# Editing an antibody against KhpA

KhpA is a bacterial RNA-binding protein. The site addressed here combines a helix face with neighbouring strands and loops.

Target sequence: MVDYKEFLEYIIKGIVNNPDKVEIEKTVDEMGVLLTVKAHPSDVGLIIGKKGSVAQAIRALTRIVGLKNKARVNIKIEQPNQ

Starting antibody Fv: VH: QVQLQESGPGLVKPSETLSLTCTVSGFSIGDDYWHWVRQAPGKGLEWLGVILQFGATLYNTPFTSRLTISVDTSKNQFSLKLSSVTAADTAVYYCARESPPTFEHWGQGTLVTVSS VL: EIVLTQSPDFQSVTPKEKVTITCRASQSVIRLLHWYQQKPDQSPKLLIKHASTLQSGIPSRFSGSGSGTDFTLTINSLEAEDAATYYCQQTLSLPFTFGQGTKLEIK

The predicted pose of the binder on its target:
């Protein structure tokens, strides 16, 4: 069974220029499981994509893997400070 | 105003397939989670399964071999098929919309009786 | 699978009394525990979400409390229209599960 945190980490590291700066934190909040993606500030735009298109795709895939793992998974992409 | 309405045959013969459709109005099937729940007469609520708008599903363990949930976003509908039914499948069937974390919108329910 | 056990299964109550219904989870559901009211021949109606947050349009005599494994639904000053079956539900993990229900009747 594919772990949704590891799945998301694999995808994000494959997209960014600074994979060693990728951190994914798993928490449980009022909406279910929350995965918070932290990445180098210069990579945030790659993860989000034009009009959020990349982020939407990542969220869709991760929700499917989450469901297969009996979880409702949400993703938060941490914006650069300020 | 979001409304959900179950429809389908109210009587199904044993060993056949129970088939229901939930029609959603006032809101498009989208990022929410879409559920089926049933309630045998005089009994409690039993969660059956869930579908996402693009077809990914999860079924409650006792139903994994018999249950199929599907979605047709162009008709704004999602459906349930339960194969090889017995009298134990007699119940009121509800569809429900989950805007995480709760089921705020329920259909009115439809009784399906499994009988010869 | 997370099992929810409600207590009592049934209670006959007098109007104006305070009513307490409990829900115990087999493992922590944090605060992802919700309460529904179901009247005869009706679909369930959401009363309380996240253990304690009252749903819009629900009378303030309803309240909820608890976290982890032990949760309580309280009706302060019961009214005749509150005769119904009450269910707790957890949404921490799939499969979602409901308590077996607590039926309240008016004496």
């Amino acid at each position: 069974m594919v772990d949704y945190k590891e799945f998301l980490e694999y995808i994000i590291k494959g997209i960014v220029n600074n994979p060693d700066k990728v951190e994914i934190e798993k928490t449980v909040d009022e909406m279910g499981v929350l995965l918070t993606v932290k990445a180098h500030p210069s990579d945030v735009g790659l993860i989000i994509g034009k009009k959020g298109s990349v982020a939407q795709a990542i969220r869709a895939l991760t929700r499917i893997v989450g469901l297969k793992n009996k979880a409702r998974v949400n993703i938060k992409i941490e914006q650069p400070n300020q | 105003q979001v409304q959900l309405q179950e429809s389908g045959p109210g009587l199904v013969k044993p060993s056949e397939t129970l088939s229901l459709t939930c029609t959603v109005s006032g809101f498009s099937i989208g990022d929410d989670y879409w559920h089926w729940v049933r309630q045998a007469p005089g009994k409690g609520l039993e969660w059956l399964g869930v579908i996402l708008q693009f077809g990914a599903t999860l079924y409650n363990t006792p139903f994994t071999s018999r249950l199929t949930i599907s979605v047709d976003t162009s008709k704004n509908q999602f459906s349930l098929k339960l194969s090889s039914v017995t009298a134990a499948d007699t119940a009121v069937y509800y569809c429900a919309r989950e805007s995480p974390p709760t089921f705020e919108h329920w259909g009115q329910g439809t009784l399906v009786t499994v009988s010869s | 699978e997370i099992v929810l056990t409600q207590s009592p299964d049934f209670q006959s109550v007098t109007p104006k009394e305070k009513v307490t219904i409990t829900c115990r989870a087999s493992q922590s559901v944090i605060r992802l525990l919700h309460w529904y009211q179901q009247k005869p021949d009706q679909s369930p109606k959401l009363l309380i979400k996240h253990a304690s947050t009252l749903q819009s349009g629900i009378p303030s005599r309803f309240s909820g409390s608890g976290s982890g494994t032990d949760f309580t639904l309280t009706i302060n000053s019961l009214e005749a229209e509150d005769a119904a079956t009450y269910y707790c539900q957890q949404t921490l993990s799939l499969p979602f599960t409901f308590g077996q229900g607590t039926k309240l009747e008016i004496k």

Numbering runs sequentially along each chain, and antibody residues are marked heavy or light. The target's helix presents hydrophobic A60, I64 and L67 beside charged R63. Its K70, A71 and R72 lead from a loop into a strand, and its V28 to G32 form another edge. All structures and binding effects here come from computation, not measurement.

## Heavy L to V at position 52

What happens when this CDR-H2 leucine shortens to valine?

Result: The predicted effect is negative. Leucine lies against target R63, I64 and L67, whereas valine reaches only L67, and heavy L58 loses its own contact with that residue. Valine seems too short to cover the helix.

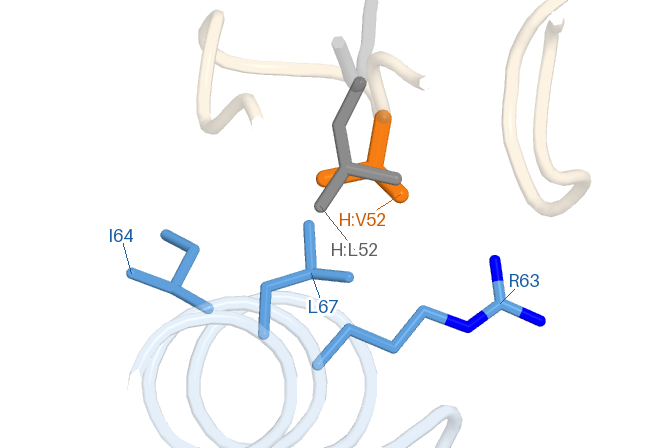
Heavy L to V at position 52, with the old side chain gray, the new one orange, and target R63, I64 and L67 blue. Dashes in these pictures mark polar contacts in a single prediction; the text counts only contacts that most of the models share.

## Heavy D to E at position 31, light H to L at position 50

How does a longer acid in CDR-H1 fare alongside a leucine in CDR-L2?

Result: The pair has a strongly negative predicted effect. Heavy D31 normally makes a salt bridge and a backbone hydrogen bond with target R63, while light H50 hydrogen-bonds to the backbone of target E30. Leucine's side chain cannot do that, but the mutant has no reliable pose, and neither edit can be blamed alone.

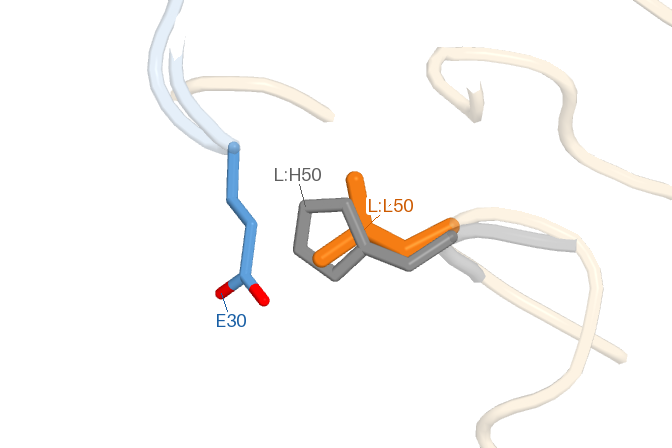
Light H to L at position 50, overlaid on the earlier pose beside target E30.

## Heavy D to G at position 31

What if this aspartate becomes glycine?

Result: The predicted effect is negative. Glycine has no charge to offer target R63, and the antibody cannot be placed confidently. Losing the salt bridge or loosening the loop could be responsible.

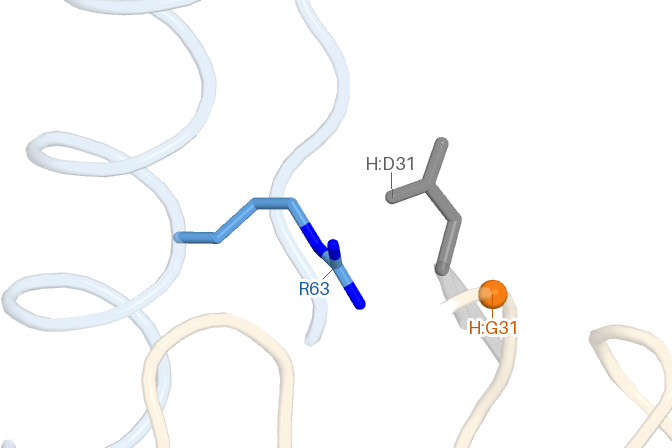
Heavy D to G at position 31, overlaid on the earlier pose beside target R63.

## Heavy L to W at position 52

How does tryptophan do facing the helix?

Result: Its predicted effect is strongly negative. No dependable pose emerges, so the cause is uncertain, but the double ring is probably too bulky for leucine's place against target R63, I64 and L67.

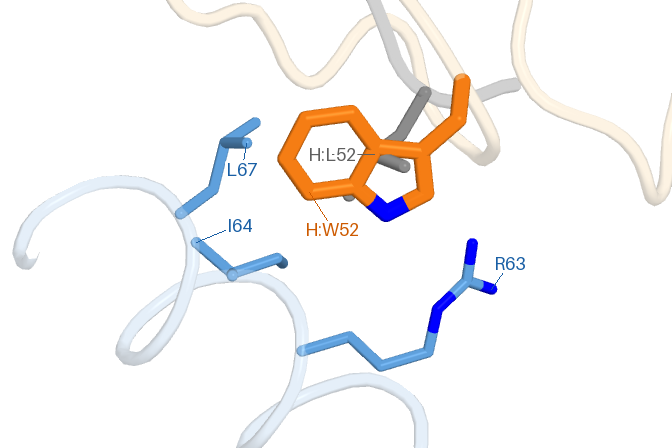
Heavy L to W at position 52, overlaid on the earlier pose with target R63, I64 and L67.

## Heavy L to I at position 52

And isoleucine in the same place?

Result: The predicted effect is positive, and this mutant replaces the start as the working design. It touches the same target residues, R63, I64 and L67, so contacts alone do not explain the gain. Equal bulk with different branching may fit the helix more snugly.

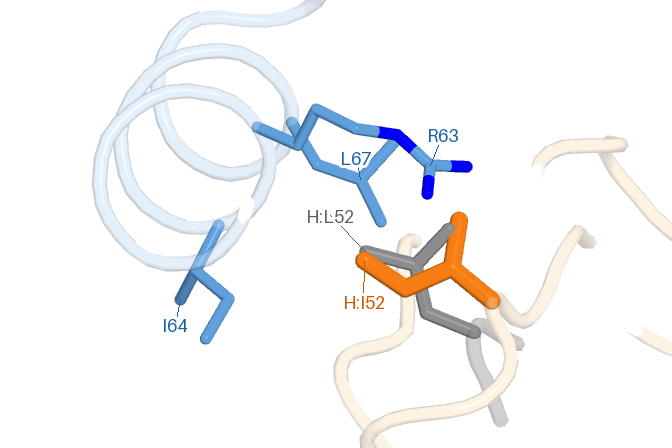
Heavy L to I at position 52, with target R63, I64 and L67.

## Light L to F at position 94

What does an aromatic ring do at this CDR-L3 position?

Result: The predicted effect is neutral, so the edit is not kept. Phenylalanine preserves leucine's packing and backbone hydrogen bond with target K70, and also reaches L67, A71 and R72. Touching more residues need not improve a design.

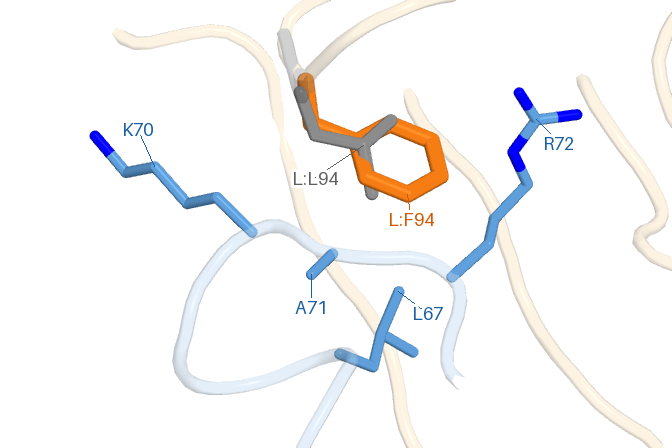
Light L to F at position 94, with target L67, K70, A71 and R72.

## Heavy P to H at position 101

What follows when histidine replaces this CDR-H3 proline?

Result: A negative effect is predicted. Proline rests on target E30. Histidine instead meets target M31 and hydrogen-bonds to its backbone and to R72 and N74, while light L32 picks up target D29. The new bonds may not repay the cost of burying polar groups and losing proline's rigidity.

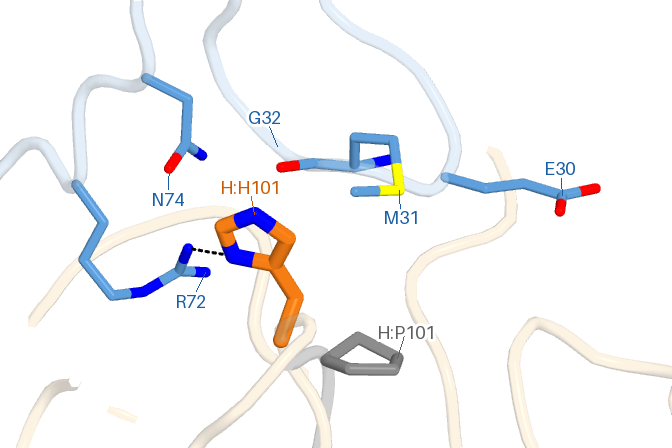
Heavy P to H at position 101, with target E30, M31, G32, R72 and N74.

## Heavy Y to F at position 33

What comes of removing this CDR-H1 tyrosine's hydroxyl?

Result: The predicted effect is strongly negative. Tyrosine lies against target R72 in the working design, and the mutant's placement is uncertain. The hydroxyl may have a polar role, since tyrosine hydrogen-bonds to target R63 in the starting design, but its current contacts do not explain the loss.

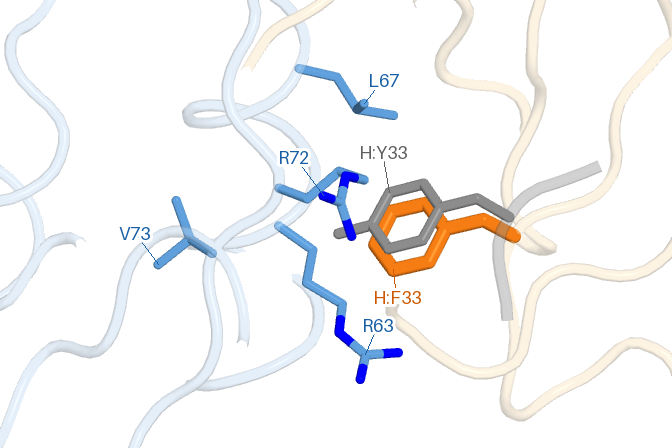
Heavy Y to F at position 33, with target R63, L67, R72 and V73.

## Light L to F at position 32

How does phenylalanine compare with leucine in CDR-L1?

Result: This edit has a positive predicted effect and joins heavy I52 in the working design. Leucine contacts only target E30, while the ring spans V28, E30 and G32. A broad, flat side chain plausibly suits this edge, where glycine leaves the backbone accessible.

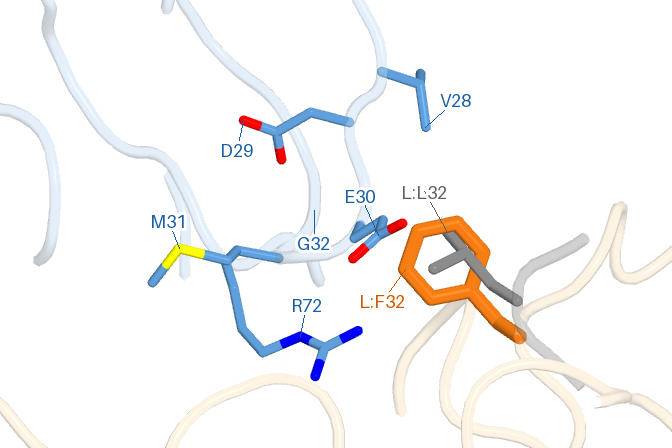
Light L to F at position 32, with target V28, D29, E30, M31, G32 and R72.

## Heavy P to A at position 100

What if this CDR-H3 proline becomes alanine?

Result: The predicted effect is large and negative. Alanine keeps proline's contact with target M31 but loses R72, and light F32 shifts from target G32 to D29. Proline probably both supplies packing and shapes the loop.

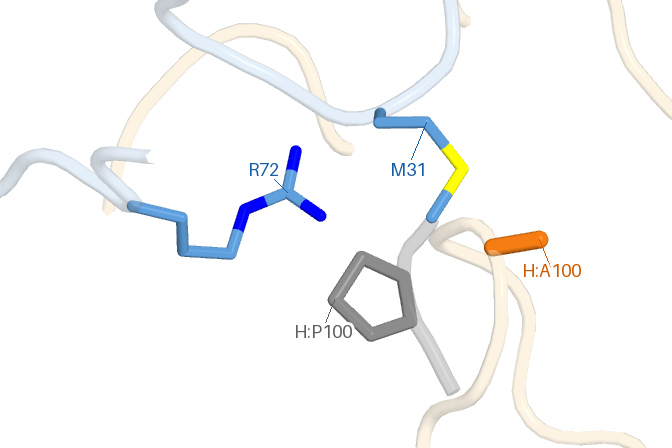
Heavy P to A at position 100, with target M31 and R72.

## Heavy A to E at position 56

How does glutamate fare in place of this CDR-H2 alanine?

Result: A strongly negative effect is predicted. Alanine sits against target I64, and the mutant finds no convincing pose. A long, charged side chain likely suits this hydrophobic spot poorly.

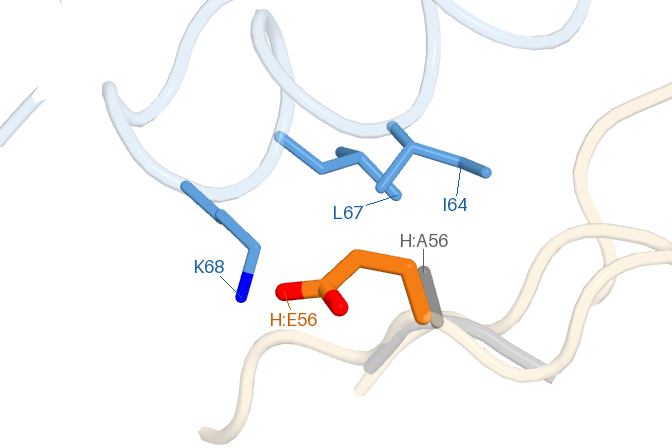
Heavy A to E at position 56, with target I64, L67 and K68.

## Light S to L at position 93, light L to F at position 94

What do these adjacent CDR-L3 edits do together?

Result: Their predicted effect is about neutral, and neither is kept. Light position 93 only grazes target K70, as serine or leucine. Light F94 again spreads over target L67, K70, A71 and R72, but the backbone hydrogen bond with K70 is gone.

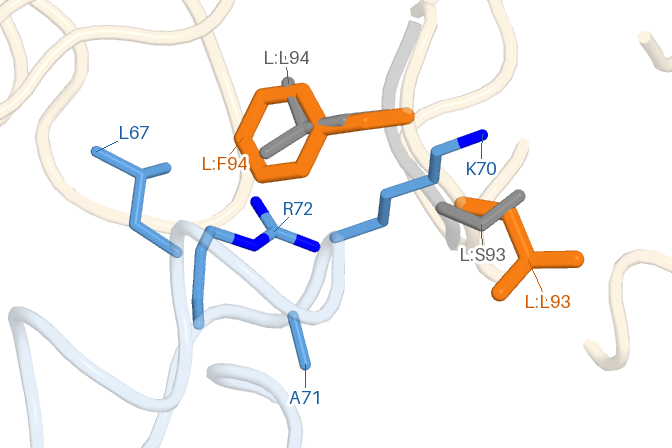
Light S to L at position 93 and L to F at position 94, with target L67, K70, A71 and R72.

## Heavy D to W at position 32

What happens when tryptophan replaces this CDR-H1 acid?

Result: The predicted effect is negative. The backbone hydrogen bond to target R63 survives, and heavy Y33 even regains packing and a hydrogen bond there. The contacts leave the outcome unexplained, though removing negative charge near an arginine may matter.

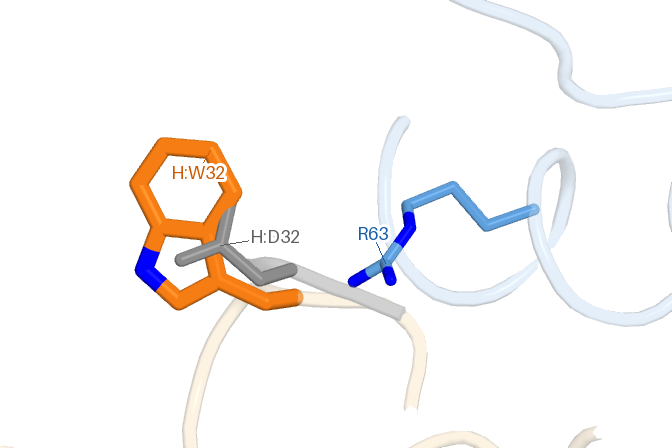
Heavy D to W at position 32, with target R63.

## Heavy D to Q at position 31

How does an uncharged amide do one position earlier?

Result: For glutamine, the predicted effect is negative. Aspartate's salt bridge and backbone hydrogen bond with target R63 disappear, and no stable contact replaces them. Together with the glycine mutant, this suggests that the short acid is useful.

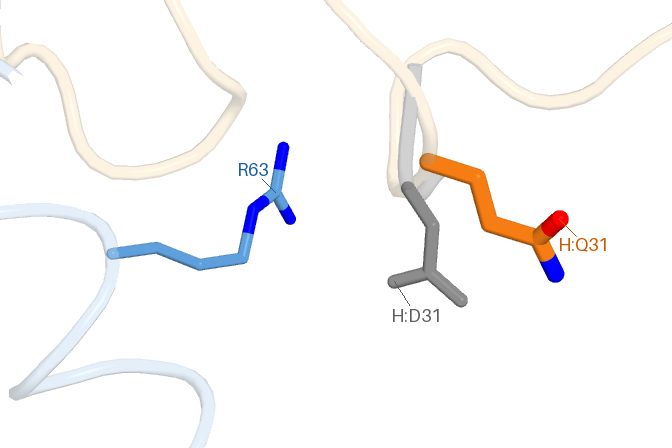
Heavy D to Q at position 31, with target R63.

## Heavy L to S at position 58, light L to F at position 94

What comes of pairing a serine in CDR-H2 with the phenylalanine in CDR-L3?

Result: The predicted effect is positive, and both edits enter the working design. Heavy L58 lies against target L67 and K70, whereas serine merely brushes L67. Light F94 covers both, plus target A71 and R72, and keeps the backbone hydrogen bond with K70. Serine may make room for the ring, but it is never tried alone, so the credit belongs to the pair.

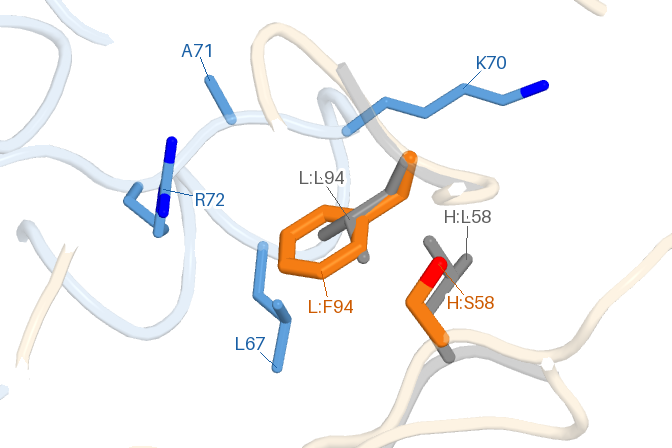
Heavy L to S at position 58 and light L to F at position 94, with target L67, K70, A71 and R72.

## What KhpA wants from a binder

The best design carries heavy I52 and S58 with light F32 and F94. Its predicted binding is far better than the start's, and its interface is modelled with moderate confidence.

Final sequence: VH: QVQLQESGPGLVKPSETLSLTCTVSGFSIGDDYWHWVRQAPGKGLEWLGVIIQFGATSYNTPFTSRLTISVDTSKNQFSLKLSSVTAADTAVYYCARESPPTFEHWGQGTLVTVSS VL: EIVLTQSPDFQSVTPKEKVTITCRASQSVIRFLHWYQQKPDQSPKLLIKHASTLQSGIPSRFSGSGSGTDFTLTINSLEAEDAATYYCQQTLSFPFTFGQGTKLEIK

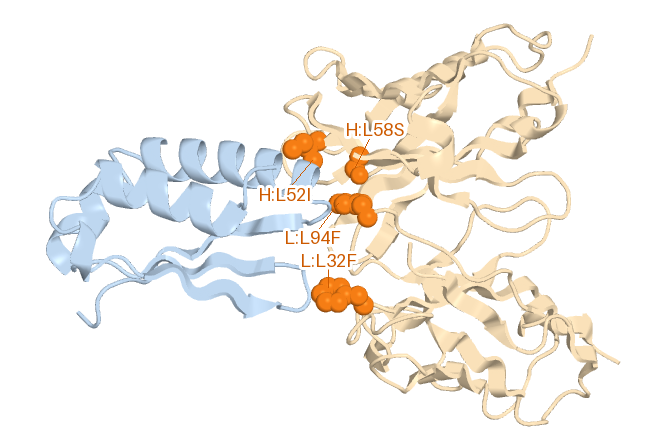
The final complex, with the target pale blue, the antibody pale orange, and side chains that differ from the start as orange spheres.

Against the target's helix, the predictions favor fitted hydrophobic side chains: isoleucine at heavy 52, beside heavy F54 and small heavy A56. Near target R63 they favor aspartates at heavy 31 and 32, although the salt bridge from heavy D31 is not evident in the final model.

Target R72 is held by a salt bridge from heavy E98, a backbone hydrogen bond from light T91, and packing from heavy Y33, heavy P100 and light F96. Phenylalanine is favored at light 32, which shares target E30 with light H50, and at light 94 when paired with heavy S58.

The predictions argue against shrinking or greatly enlarging heavy 52, placing glutamate at heavy 56, removing the hydroxyl of heavy Y33, and giving up either CDR-H3 proline, even for extra hydrogen bonds.